# Mutating a nanobody against a DUF4142 domain-containing protein

The target is a DUF4142 domain-containing protein from *Ferruginibacter* sp.

Target sequence: MLTNATEINLEEIKLGKLAQQKGKLTVVKKLAEMMEDDYSKSMISLTALAREKSITIPNSLNHASEADYKELNNVPVSNFDLKYCDMMVNGHKVAIAMFEKDSTELNNPDIKQWAIATLPTLRKHLAHSILARAACEKIK

Starting nanobody, numbered sequentially: QVQLVESGGGLVQVGGSLRLSCVVSGSISFLYHIGWYRQAPGKRREMVADIRRYRGPNYAGSVKGRFTISRDNAKKTSYLQMNNVKPEDTGVYYCRLISDGDYWGQGTQVTVSS

Predicted complex (target, then binder):
């Protein structure tokens, strides 16, 4: 659980930084800023929990996450905004499913509670990502 | 230790259907990047389908519309539904997981007979 959450956080921070730099629409840049800010805060609490539990967590992107970053970075400028928003919608649907399962099935109460506390933020992210994607689609 | 085990291969007639399974064991809790590859005799291993965290299923052009990839994270299993199979679908089918490393299964043989 904590390793997977750490990998998500590290990737979302890096994708958020990239989208703030390369995004065109204000709604996309604001979405990316929210992602970087929220996942950076989450990373602090996640690191503290991992240290408390003596759990080793990664400190750099894994192989799959580097591939995701390269895919986004290589998208033509005209498609960048829509691609980022689509990635955020799809990725948060997956993350919400994972955290909902963990909130009901994990045995460790502190990790379970951390997953429960994270869900409202993930749902906020999904809602904003859907709105941003719709804005990208209207301009096309 | 992460292990991938494919099953469900065998002999199938042209136009028929077959469902492959890949069960993942070990310290993996979520199948973020899971895919299916195949290798025909004398040919290179090629991507058939994959699912990534940030996008839905992606297919090789030769199988699009006929094959469906899915994943069940509760069972740590990926499925490849093969419909309307053709002779060129014959080969060894491999499951691949990309996460903290690059993991492959041992493969399962699919033979399409006319």
């Amino acid at each position: 659980m904590l390793t997977n959450a750490t990998e998500i956080n590290l990737e979302e921070i890096k994708l958020g930084k990239l989208a703030q730099q390369k995004g065109k629409l204000t709604v996309v840049k604001k979405l990316a800023e929210m992602m970087e800010d929220d996942y950076s805060k989450s990373m602090i609490s996640l690191t503290a929990l991992a240290r408390e539990k003596s759990i080793t967590i990664p400190n750099s992107l894994n192989h799959a996450s580097e591939a995701d970053y390269k895919e986004l970075n290589n998208v033509p400028v005209s498609n960048f905004d829509l691609k980022y928003c689509d990635m955020m919608v799809n990725g948060h649907k997956v993350a919400i499913a994972m955290f909902e399962k963990d909130s009901t099935e994990l045995n460790n109460p502190d990790i379970k509670q951390w997953a429960i506390a994270t869900l409202p933020t993930l749902r906020k992210h999904l809602a904003h990502s859907i709105l941003a994607r719709a804005a990208c689609e209207k301009i096309k | 230790q992460v292990q991938l085990v494919e099953s469900g291969g065998g002999l199938v007639q042209v136009g028929g259907s077959l469902r492959l399974s890949c069960v993942v064991s070990g310290s993996i809790s979520f199948l973020y990047h899971i895919g299916w590859y195949r290798q025909a005799p004398g040919k290179r291993r090629e991507m058939v389908a994959d699912i990534r965290r940030y996008r839905g299923p992606n297919y090789a052009g030769s199988v699009k519309g006929r094959f469906t990839i899915s994943r069940d994270n509760a069972k740590k299993t990926s499925y490849l539904q093969m419909n309307n199979v053709k002779p060129e679908d014959t080969g060894v089918y491999y499951c691949r997981l990309i996460s903290d490393g690059d993991y492959w299964g041992q493969g399962t043989q699919v033979t399409v007979s006319s």

All structures and outcomes here are computed predictions, not measurements.

## Trial 1: R55E and G56N

The starting nanobody is the first template. In its CDR2 loop, R55 forms a salt bridge with target E71 while lying near the like-charged K83, and G56 grazes target N90.

The pair is computed to be unfavorable, with no reliable pose. Glutamate might suit K83, but it would repel E71, which could account for the loss.

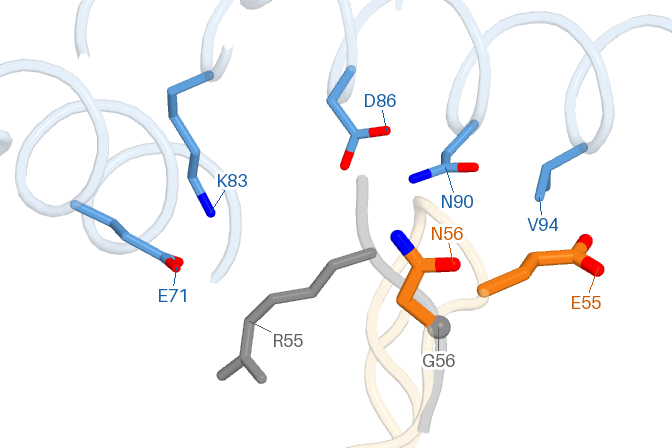
R55E and G56N overlaid on the template's pose near target E71, K83 and N90, with old side chains gray, new ones orange and target residues blue. In every panel, a dashed line is a polar contact in that particular model; some don't hold up in repeat predictions, and the text doesn't count them.

## Trial 2: S29N, R53S and R55Y

S29, in CDR1, hydrogen-bonds to target N4. R53, in CDR2, rests against target I8 and pairs with E11, while R55 pairs with target E71.

These mutations are expected to hurt, and the nanobody's placement becomes uncertain. Giving up both arginines' salt bridges is a plausible cause, though no single mutation can be blamed.

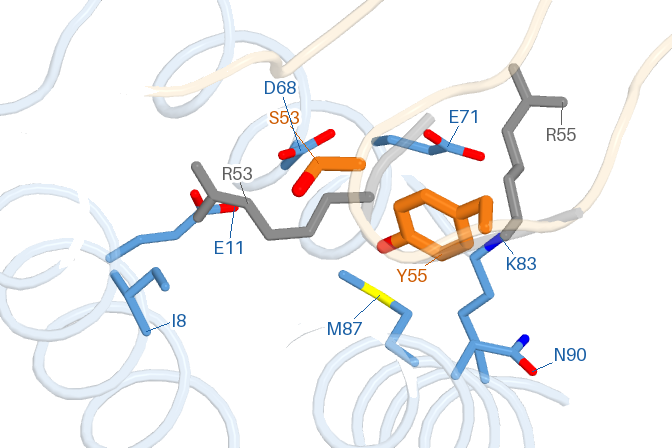
R53S and R55Y overlaid on the template's pose near target I8, E11 and E71.

## Trial 3: F30G and R53Y

F30, in CDR1, lies against target V94 and M98, and R53 contacts target I8 and E11.

The modelled interaction gets weaker, without a dependable pose. Glycine leaves nothing to cover the hydrophobic patch and tyrosine cannot make a salt bridge, so either could contribute.

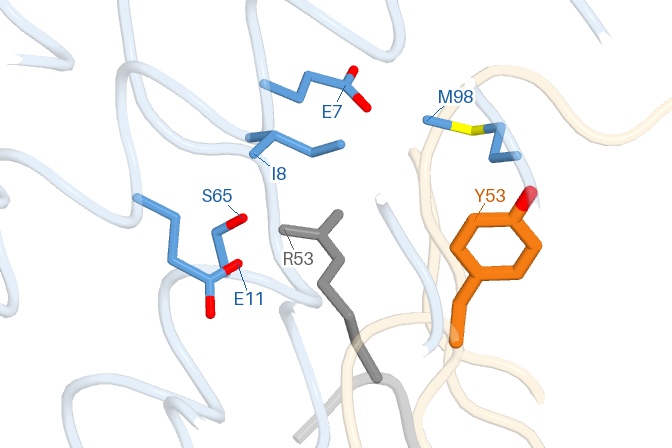
R53Y with target E7, I8 and E11.

## Trial 4: Y54E and G56I

Y54, in CDR2, nestles among target E11, E12, L15, D68, M87, M88 and G91. It hydrogen-bonds to E12 and makes a backbone hydrogen bond with N90, which G56 only brushes.

The change is predicted to be harmful, and no convincing pose emerges. Glutamate probably fits poorly in so acidic a pocket, although the bulkier I56 may also interfere.

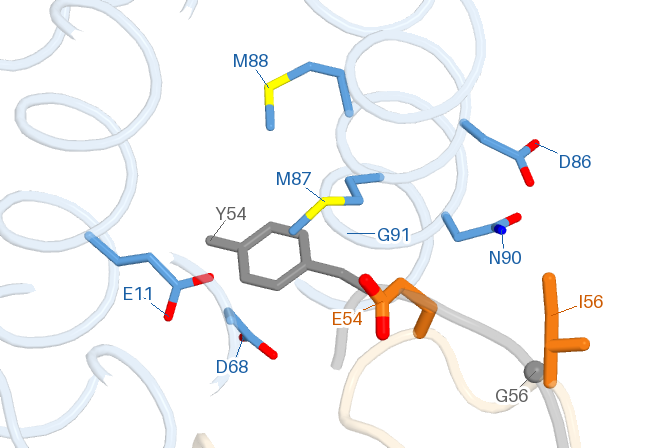
Y54E and G56I with target E11, D68, M87 and N90.

## Trial 5: F30I, R55S and D100N

F30 covers target V94 and M98, R55 sits by target E71 and K83, and D100, in CDR3, skims target N62.

Together these are computed to be favorable, and the variant becomes the template. I30 meets target N4 and M98, S55 lightly touches E71 and N90, and N100 grazes N62 and H63. Serine gives up a salt bridge but may relieve repulsion from K83 without adding bulk or an acid beside E71. The credit cannot be divided among the mutations.

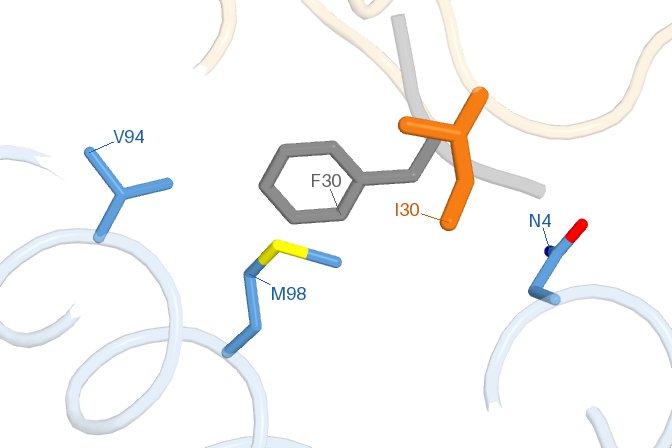
F30I with target N4, V94 and M98.

## Trial 6: Y32N and Y54R

Y32, in CDR1, leans on target I8, and Y54 fills the pocket lined by target E11, E12 and M87.

The pair is expected to hurt, leaving no trustworthy pose. Arginine's charge ought to suit the pocket, so the loss may come from shrinking Y32 or from placing R54 beside the positive R52 and R53.

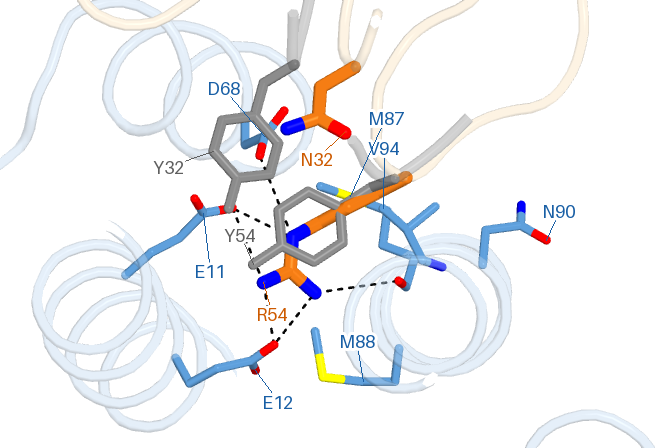
Y32N and Y54R with target E11, E12, M87 and V94.

## Trial 7: I30W, G101T and D102Y

I30 contacts target N4 and M98, while G101 and D102, in CDR3, only brush target H63.

The set is predicted to be harmless but no real gain, so the template stays. W30 keeps the M98 contact, T101 still grazes H63, and Y102 has no lasting partner. Position 30 seems to have room for a large ring, and the CDR3 sites appear peripheral.

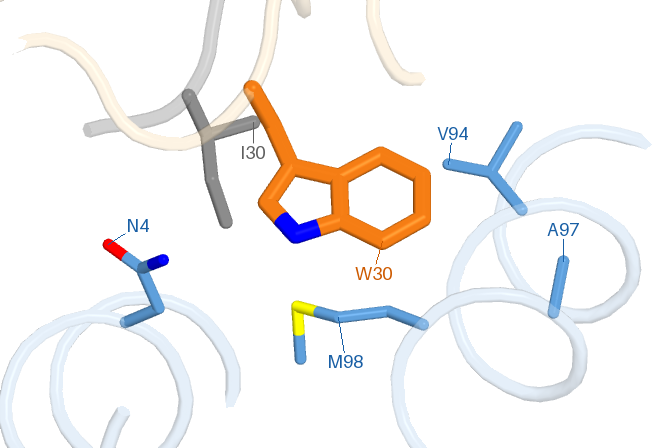
I30W with target N4, V94 and M98.

## Trial 8: I30N, I98Q and S99Y

I30 touches target N4 and M98. In CDR3, I98 lies against target H63 and A64, and S99 hydrogen-bonds to them backbone to backbone.

The modelled interaction is about unchanged, and the template is kept. N30 hydrogen-bonds to target N4, Q98 preserves the H63 and A64 contacts, and Y99 retains the backbone bonds while reaching E7. Binder Y32 also gains target V94. Backbone bonds need no particular side chain, which may explain some of this tolerance.

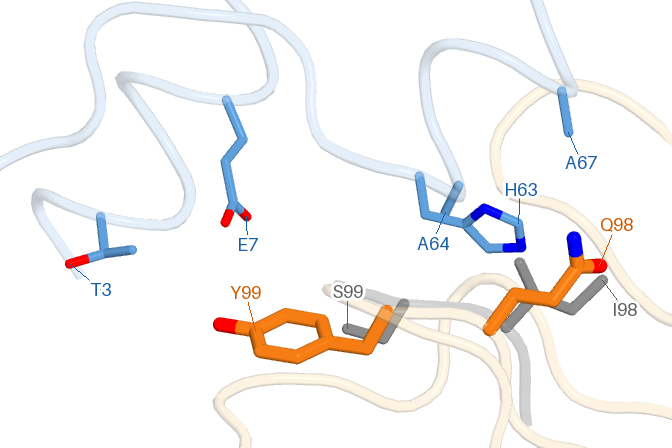
I98Q and S99Y with target E7, H63 and A64.

## Trial 9: R53L and N100L

In this template R53 rests on target I8 and forms salt bridges with E11 and E12. N100 skims target N62 and H63.

The pair is computed to be unfavorable, with no settled pose. Leucine removes the charge facing those glutamates and nothing replaces it, a likelier cause than the change at the marginal position 100.

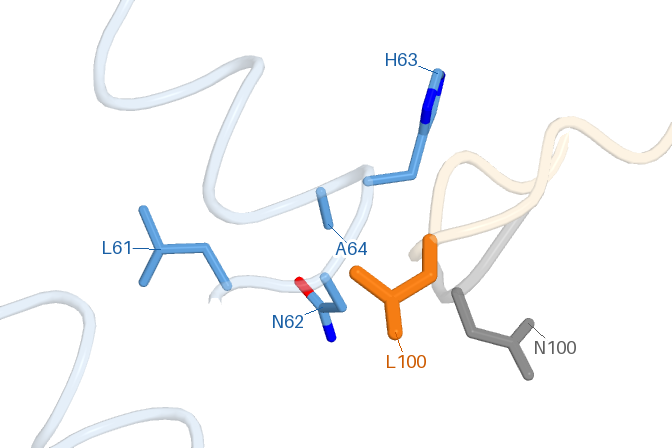
N100L overlaid on the template's pose near target N62 and H63.

## Trial 10: Y32F and G101Q

Y32 contacts target I8, and G101 just reaches target H63.

The predicted effect is neutral, so neither mutation is kept. F32 lies against target V94 instead, and Q101 remains at the edge of H63. The tyrosine hydroxyl appears dispensable.

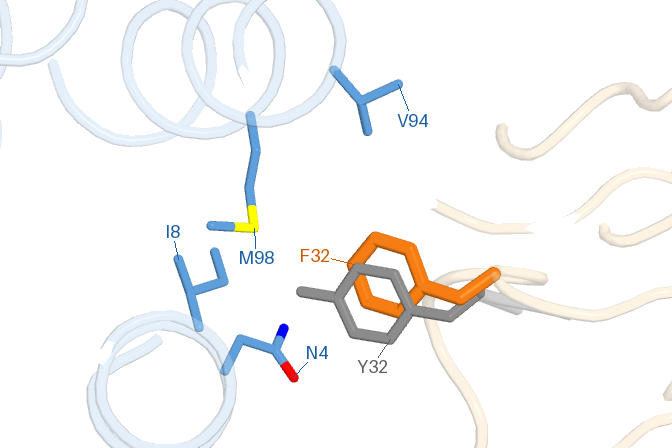
Y32F with target I8, V94 and M98.

## Trial 11: S29T and Y54K

S29 hydrogen-bonds to target N4, and Y54 occupies the acidic pocket around target E11 and E12.

The modelled interaction gets weaker. T29 keeps its hydrogen bond, and K54 forms salt bridges with both glutamates but no longer reaches target M88. Binder R53 gains a hydrogen bond to target S65, while binder I98 loses A64. Positive charge alone is apparently not enough: lysine may fill the pocket less well, or compete with R53 for the same acids.

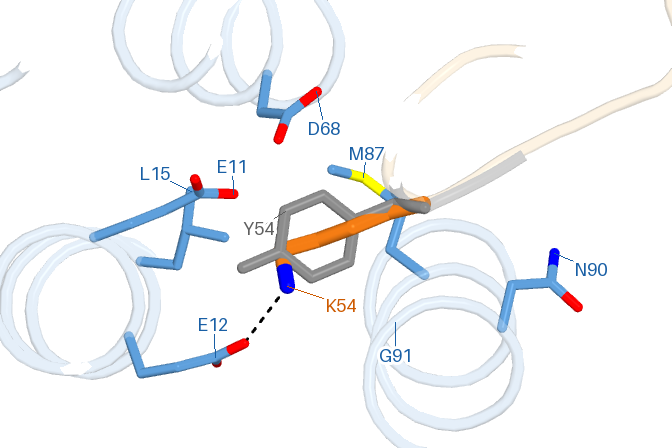
Y54K with target E11, E12, L15 and M87.

## Trial 12: R53I and Y54R

R53 touches target I8 and supplies the salt bridges to E11 and E12, while Y54 fills the adjoining pocket.

This pair is expected to help greatly, and it becomes the template. The pose shifts: R54 takes over both salt bridges, lies against target M87 and keeps the backbone bond with N90, while I53 settles on V94. Binder I30 gains target A97 and binder L31 gains V94 and M98, though S99 loses its backbone bond to A64.

The mutations may depend on each other. Y54R fared worse in trial 6, with R53 present and Y32 mutated, as did earlier replacements of R53 that left Y54 in place. Moving the charge along by one residue seems to free position 53 for hydrophobic contact.

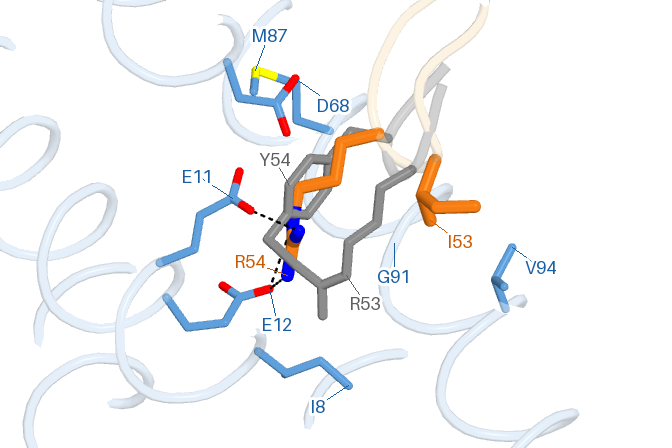
R53I and Y54R with target E11, E12, M87 and V94.

## Trial 13: S29G and Y32N

S29 still hydrogen-bonds to target N4, whereas Y32 now has no persistent target contact.

The pair is predicted to be very harmful. G29 only grazes N4, N32 meets target A64, and the pose moves. R54 and S99 pick up contacts, but binder I30 loses target A97 and L31 loses I8 and V94. The serine's bond may anchor CDR1, or the ring at 32 may support its shape; Y32N also featured in the loss in trial 6.

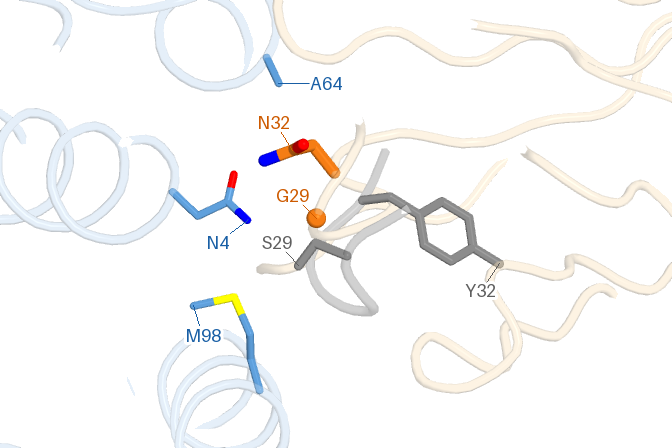
S29G and Y32N with target N4, A64 and M98.

## Trial 14: R52K and R54K

R52, in CDR2, lies along target A64 and A67 and forms salt bridges with D68 and E71. R54 pairs with target E11 and E12.

Although charge is conserved, the modelled interaction gets much weaker. K52 keeps only E71, while K54 retains its salt bridges. The pose shifts, and CDR1 gains contacts at target N4 and E7 but loses those of I30 with A97 and L31 with I8 and V94. Arginine's broad, flat guanidinium group may hold a geometry that lysine cannot.

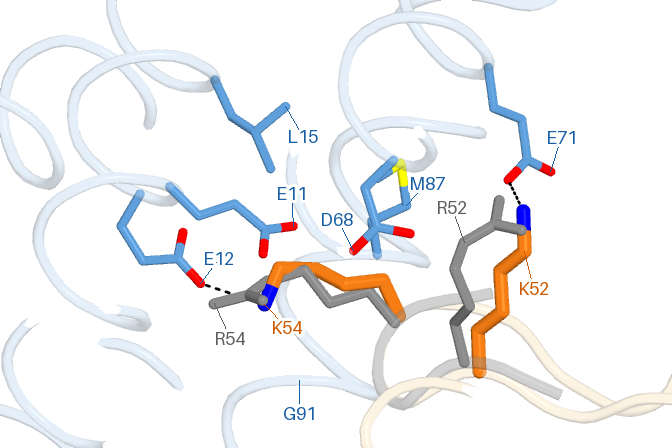
R52K and R54K with target E11, E12, D68 and E71.

## Trial 15: I53F, R54W and R96Q

I53 sits on target V94, R54 pairs with target E11 and E12, and R96, in CDR3, rests against target H63.

The set is computed to be strongly unfavorable, with no credible pose. Neither 53 nor 54 now offers the glutamates a positive charge, and the large rings may crowd the site. The share of R96Q is unknown.

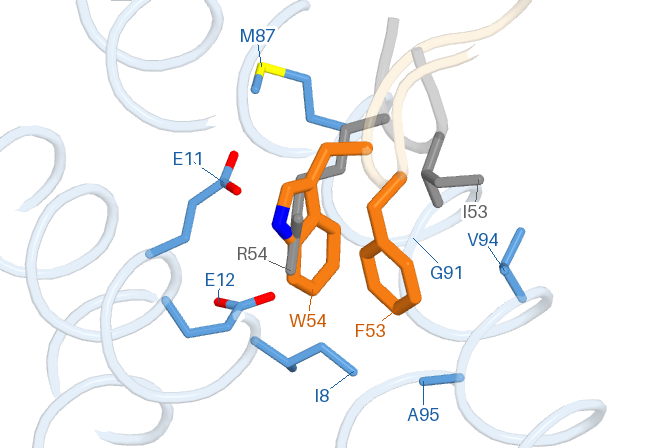
I53F and R54W with target E11, E12, M87 and V94.

## What this target wants from a binder

The best design comes from trial 12 and carries F30I, R53I, Y54R, R55S and D100N. It is predicted to bind far better than the starting nanobody, though its modelled interface is only moderately confident.

Final sequence: QVQLVESGGGLVQVGGSLRLSCVVSGSISILYHIGWYRQAPGKRREMVADIRIRSGPNYAGSVKGRFTISRDNAKKTSYLQMNNVKPEDTGVYYCRLISNGDYWGQGTQVTVSS

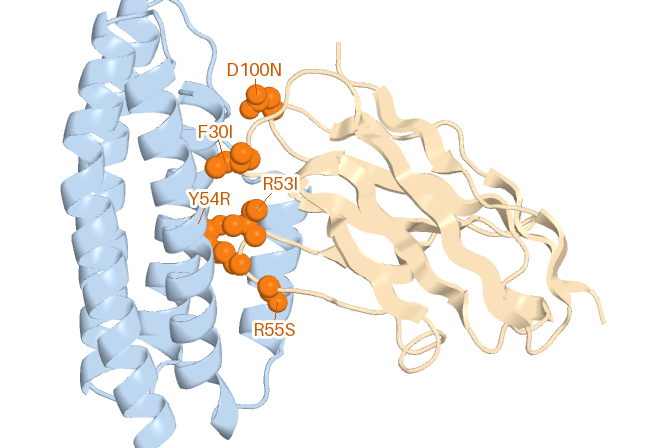
The final complex, with the target pale blue, the nanobody pale orange and its mutated side chains as orange spheres.

The predictions favor a CDR2 that answers the target's acids with arginine: binder R52 for D68 and E71, and binder R54 for E11 and E12. Alongside them, they favor isoleucine at 53, against target V94, and a small polar residue at 55, where serine ends up hydrogen-bonding to target E71 and K83.

In CDR1, binder I30 and L31 cover the hydrophobic surface of target I8, V94, A97 and M98, while S29 bonds to N4. An aromatic ring at 32 seems worth keeping. CDR3 rests against target N62, H63 and A64 through R96 and I98. Positions 30, 98, 99, 101 and 102 tolerated substitution, at least before the pose shifted.

The predictions argue against acids at 54 or 55, lysines in place of the key arginines, and leaving both 53 and 54 uncharged. Each of these lessons rests on mutations made in combination.